The starting design is a 90-residue helical minibinder that lays its first two helices against a replication protein from an unclassified Sporosarcina. Every structure and effect described here is predicted, and none rests on a binding measurement.

Target sequence: MSILEKEPLQFDRALAAKIGFNESIVLQQLHALLLDSEDMEGQQWVCKSYNAWRVQFPFWSVDTIKRTIKKLEKAGYIHSKRVGQKEKWYSVNYETCTTEAITLLPVYSDEKN

Starting binder: DEKLKKVERQMEEDKQEILSFLEYLRERSPSLFTEEGRKELYELGLEKLEEDIVDVMEENGMSEEELREELEKYSKRFKEEFEKRFGKRQ

On binder helix 1, F21 sits among the target's F11, F21, I25 and F59 (both chains have an F21), with L22, Y24 and L25 packing alongside. Binder E17 hydrogen-bonds to target S61 and T64. On helix 2, L44 rests against target R13, A16, A17 and F21. Binder D14, E40 and D55 form salt bridges with target R67, R13 and K71, respectively.

Each mutant alters the binder and is compared with the current lead, initially the starting design.

## Mutant 1

Q: Do F21W and L44D disrupt association with the target?

A: Yes, association is predicted to be severely disrupted, and no reliable bound arrangement emerges. Both original side chains lie against largely nonpolar target surface around F21. Tryptophan may crowd that surface and aspartate would be costly to bury there, but the pairing hides each one's share.

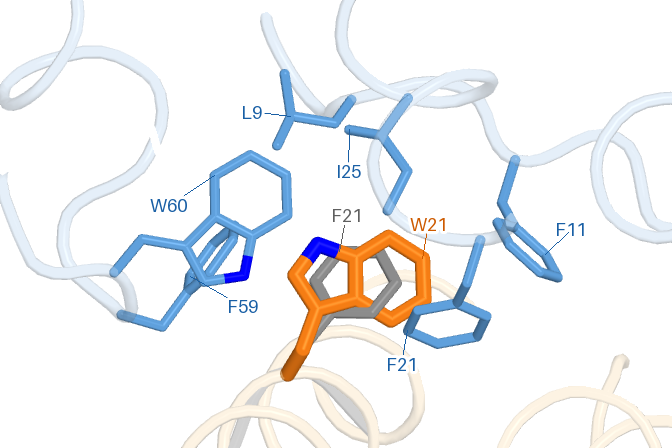
F21W, laid onto the earlier pose, near target F11, F21, I25 and F59, with the old side chain gray, the new one orange and target residues blue. Only one of the repeated predictions is pictured each time, with dashes for its possible hydrogen bonds; only those that persist from model to model count as bonds in the text.

## Mutant 2

Q: How would binding shift with Q10F and K48D?

A: It would likely weaken, and the model cannot place this mutant with confidence. Binder Q10 only grazes target R67, while K48 packs against target F21 and N22 near the positive K71. Aspartate might seem a better neighbor for K71, but it probably lacks the reach to preserve that packing.

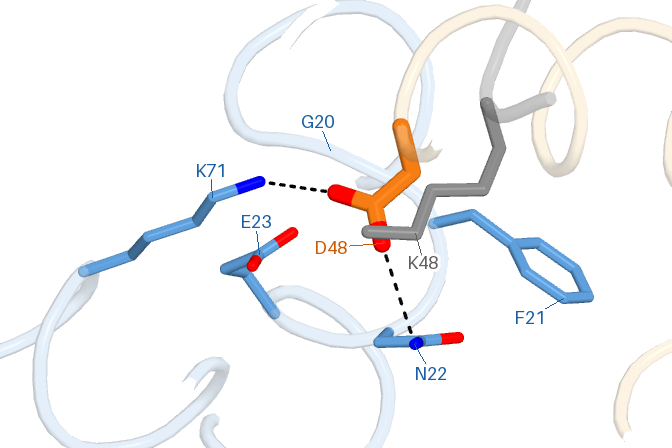
K48D beside target F21, N22 and K71.

## Mutant 3

Q: Are L22K and D52L bad news for binding?

A: Yes, very bad news in the prediction, which finds no dependable pose. L22K puts a charge where leucine covered target F21, and D52L removes an acid at the fringe of target K71. Either could be a poor chemical match.

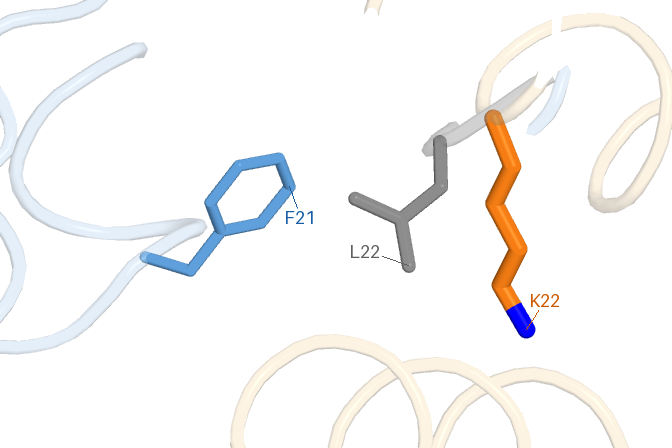
L22K beside target F21.

## Mutant 4

Q: How does a mutant with D14N and L44K compare with the current lead?

A: It probably underperforms, and its placement is uncertain. Asparagine cannot keep the salt bridge from binder D14 to target R67. Lysine at 44 would bring a positive charge onto the target's A16 and A17, close to the equally positive R13.

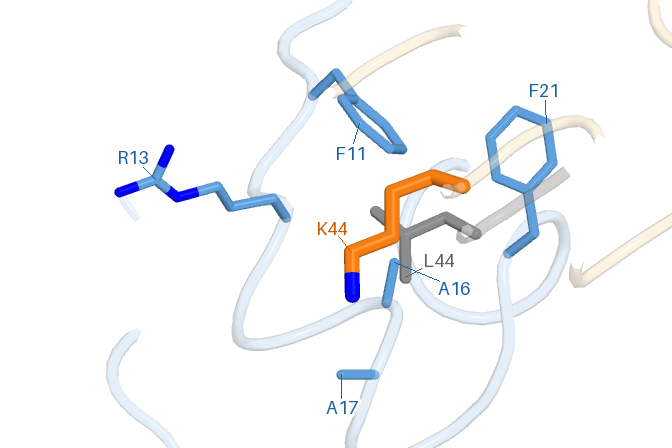
L44K near target R13, A16, A17 and F21.

## Mutant 5

Q: Do E40T and L44Y disrupt association?

A: Yes, heavily, according to a prediction that leaves the complex unsettled. Threonine gives up the charge with which binder E40 holds target R13. Tyrosine may be too bulky for the space leucine fills against the target helix.

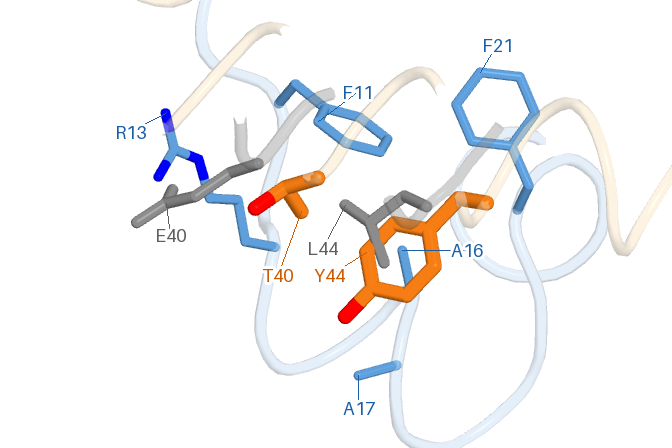
L44Y and E40T near target F11, R13, A16, A17 and F21.

## Mutant 6

Q: How would binding shift with F21K and L44M?

A: It would likely weaken, with no trustworthy pose to inspect. Methionine is a mild substitute for binder L44, so the likelier problem is lysine replacing the ring that sits among the target's phenylalanines. That remains an inference, since neither change appears alone.

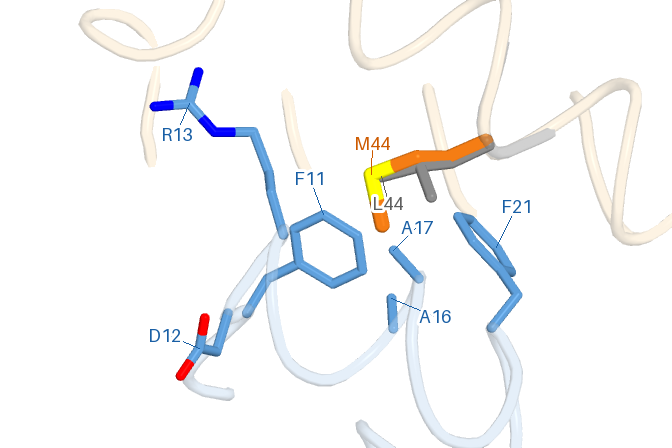
L44M, laid onto the earlier pose, near target R13, A16, A17 and F21.

## Mutant 7

Q: May I ask whether E17K and E40R are bad news for binding?

A: Yes, they are predicted to be very damaging, and no convincing complex forms. Binder E17 packs on target W60 and accepts hydrogen bonds from S61 and T64, which lysine's tip cannot do. E40R would turn an attraction to target R13 into a repulsion.

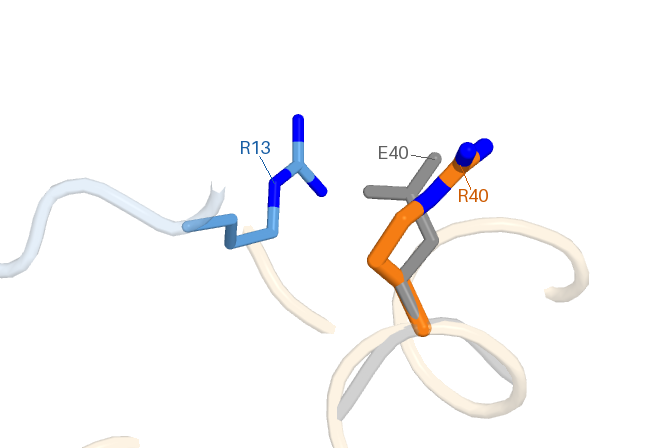
E40R, laid onto the earlier pose, beside target R13.

## Mutant 8

Q: How does the pair L22E and K48I measure up to the current lead?

A: It probably falls far short, and the model is unsure where it sits. Both original residues touch target F21. Glutamate is a poor cover for an aromatic ring, and the shorter, branched isoleucine may not follow lysine's path along target F21 and N22.

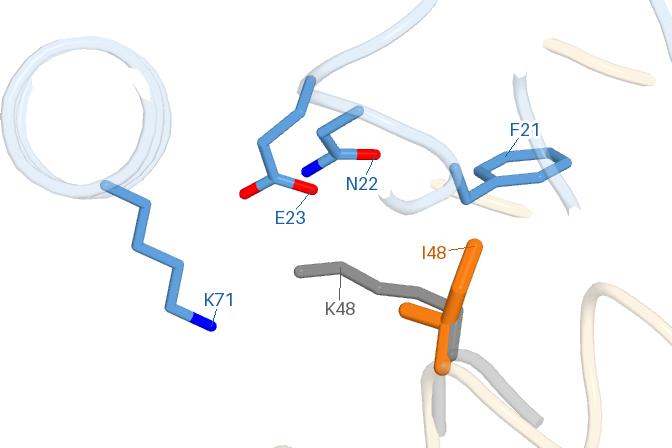
K48I, laid onto the earlier pose, near target F21, N22 and K71.

## Mutant 9

Q: Do L32A and V56F disrupt association?

A: No, association is predicted to be strongly promoted. Binder loop position 32 only brushes target R13, as either leucine or alanine. V56 has no lasting target contact, whereas F56 just reaches target R67. Aromatic rings can pair well with arginine, but so light a touch does not explain so large a gain. Both changes are carried forward in the new lead.

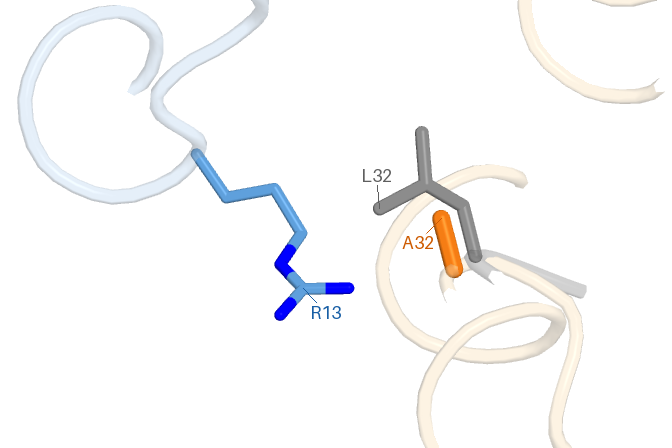
L32A near target R13.

## Mutant 10

Q: How would binding shift with E13R and K48F?

A: It would likely weaken sharply. Yet the contacts look attractive: binder position 13, previously unengaged, forms a salt bridge with target D63, and binder D52 gains one with target R67. F48 still packs on target F21 and N22, without lysine's like charge near K71. These contacts do not account for the loss.

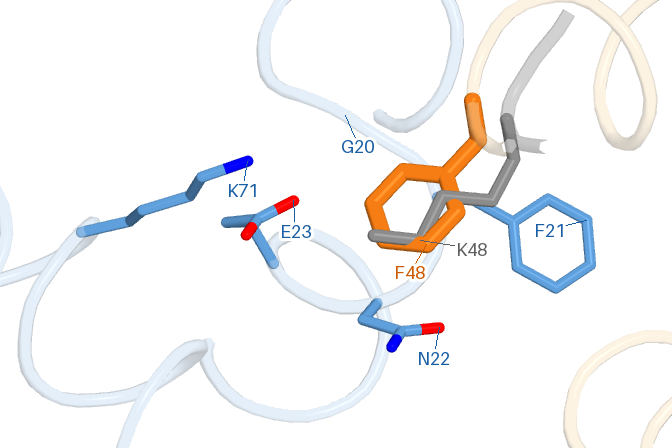
K48F near target F21, N22 and K71.

## Mutant 11

Q: Are Y24P and D55N bad news for binding?

A: Yes, the predicted harm is large, and no credible pose remains. Binder Y24 hydrogen-bonds to the backbone of target L9 and packs on L9 and F59. Proline cannot reproduce that bond and may kink helix 1, while D55N removes the charge paired with target K71.

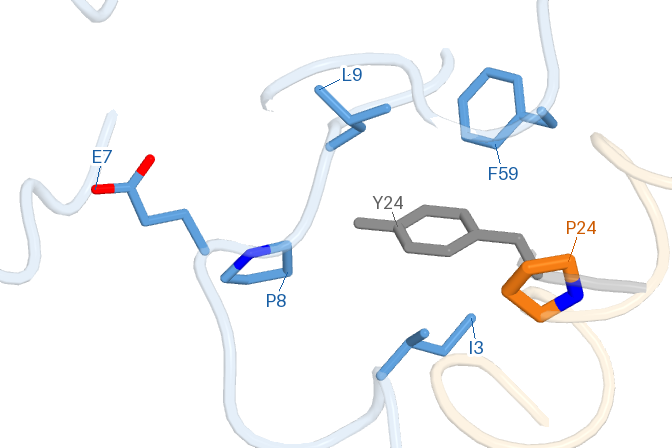
Y24P, laid onto the earlier pose, near target P8, L9 and F59.

## Mutant 12

Q: How does a mutant with F21W and R28T compare with the current lead?

A: It probably does far worse. Binder W21 keeps phenylalanine's partners and adds target L9. T28 packs on target P8 but lacks arginine's hydrogen bond to the target K6 backbone. Binder E40 and L44 also stop packing on target R13, so the larger ring may be nudging helix 2, although R28T could contribute too.

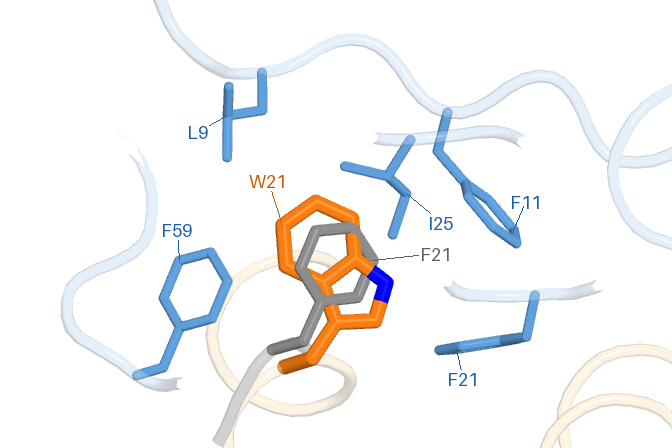
F21W among target L9, F11, F21, I25 and F59.

## Mutant 13

Q: Do E47K and K76R disrupt association?

A: No, association is predicted to improve. Binder E47 makes no steady target contact, and K47 merely grazes target A17. Position 76, on helix 3, stays out of the interface either way. Direct contacts offer little explanation, so the benefit may lie within the binder. This mutant becomes the current lead, keeping L32A and V56F.

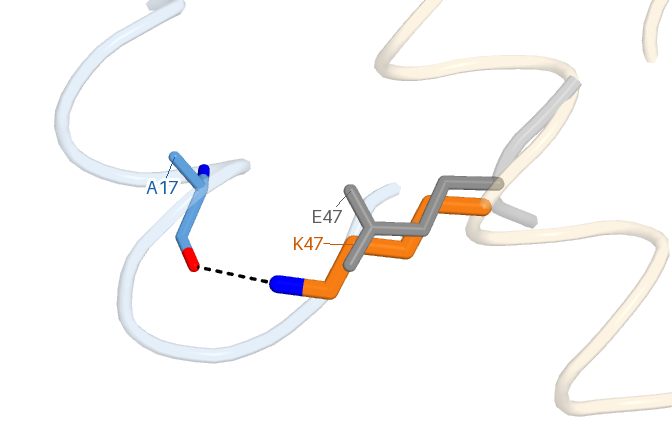
E47K near target A17.

## Mutant 14

Q: How would binding shift with K48F and N60Q?

A: It would likely weaken a great deal. Binder position 60 has no steady target contact before or after. F48 packs on target G20 and F21, leaving N22. Binder E13 gains a hydrogen bond to target S61 and I18 meets target F21, but the current lead's hold on target R67, through F56 packing and an E59 salt bridge, disappears.

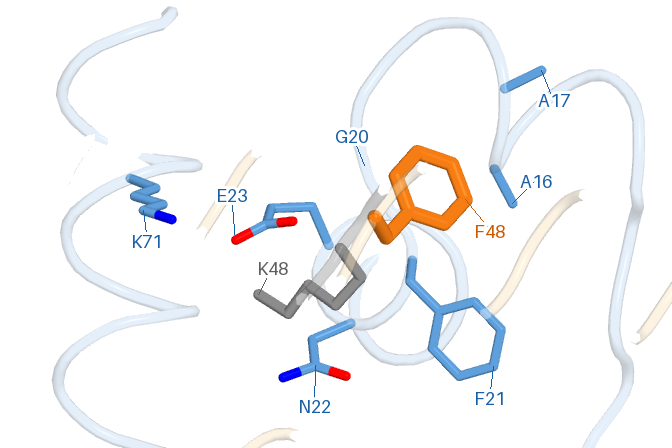
K48F near target G20, F21, N22 and K71.

## Mutant 15

Q: Are K48F and I53V bad news for binding?

A: Yes, the model expects a major setback. Neither residue at binder position 53 engages the target. F48 keeps target F21 but loses N22, and the bridge from binder E59 to target R67 breaks again. K48F has now fared badly with three different partners, which suggests that this spot prefers a flexible, polar-tipped chain to a rigid ring.

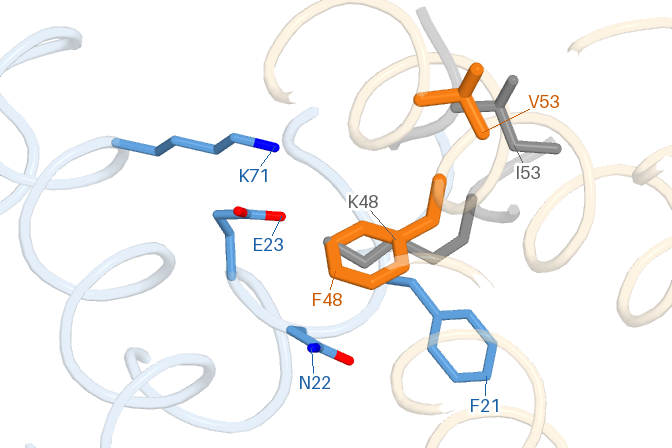
K48F and I53V, shown with target F21, N22, E23 and K71.

## Mutant 16

Q: How does the pair T34D and G45A measure up to the current lead?

A: It probably performs about equally. Binder loop position 34 makes no regular target contact in either form, and A45 skims target F21 just as glycine does. These peripheral sites seem to tolerate such small changes, but the current lead stays in place.

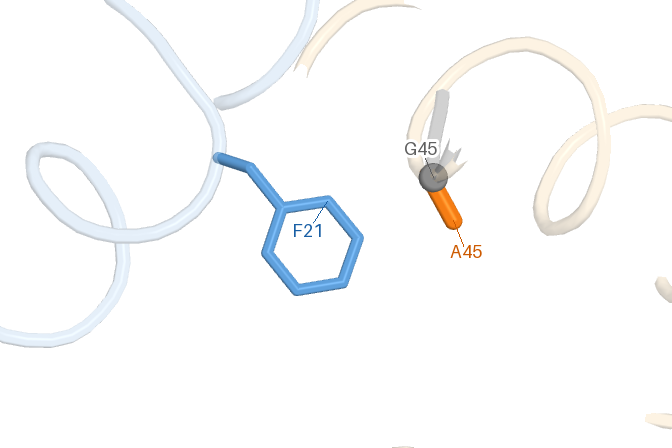
G45A beside target F21.

## Mutant 17

Q: Do E40L and F56M disrupt association?

A: Yes, severe disruption is predicted. Binder L40 still packs on target R13 but cannot form a salt bridge, and M56 loses phenylalanine's contact with target R67. The pose shifts: binder F21 leaves target F11, L41 leaves target R13, and S29 replaces Y24 in bonding to the target L9 backbone. Loosening the grip on both arginines may let the binder slide.

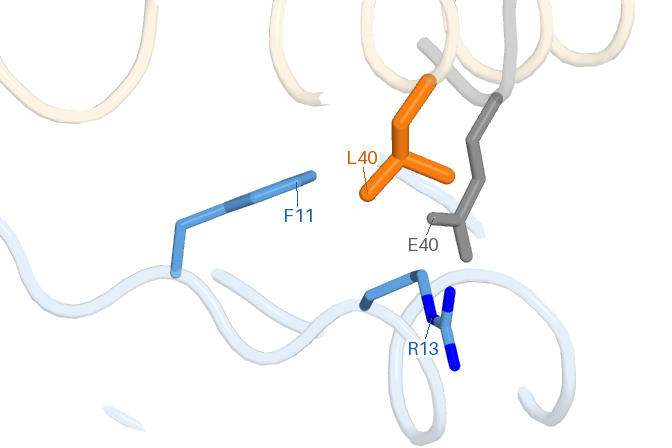
E40L near target F11 and R13.

## The best design

Mutant 13 is the best overall, carrying L32A, E47K, V56F and K76R. Its interface is modelled with confidence, and it is predicted to bind far better than the starting design.

Final binder: DEKLKKVERQMEEDKQEILSFLEYLRERSPSAFTEEGRKELYELGLKKLEEDIVDFMEENGMSEEELREELEKYSRRFKEEFEKRFGKRQ

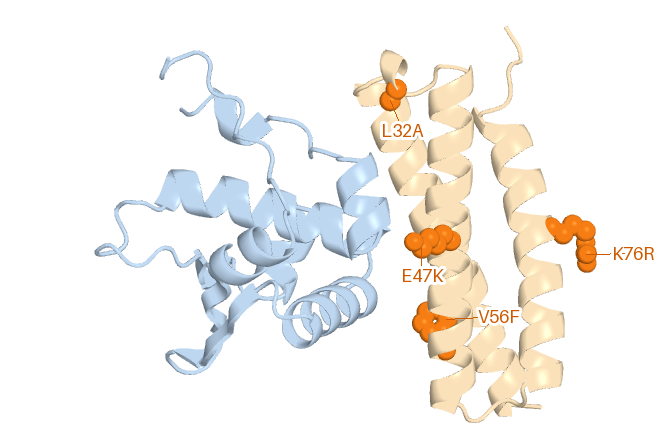
The final complex, with the target pale blue, the binder pale orange and side chains that differ from the start as orange spheres.

## What this target wants

The predictions favor a nonpolar center. Binder F21 fills the patch formed by target F11, F21, I25 and F59, L44 covers target A16 and A17, and L25 and L41 pack on target F11. Y24 adds both ring packing and a hydrogen bond at target L9.

Around that center, they favor acids: binder E17 for target S61 and T64, E40 for R13, D52 and D55 for K71, and E59 for R67. An aromatic residue at binder position 56 also packs on target R67. Lysine remains the preferred residue at 48, despite the nearby target K71.

Because the changes came in pairs, individual preferences are inferences. Still, the predictions argue against charge or extra bulk at binder positions 21 and 44, charge at 22, proline at 24, phenylalanine at 48, and removing the acids at 17 and 40. The predicted gains came from changes at or beyond the edge of the interface, with the center left intact.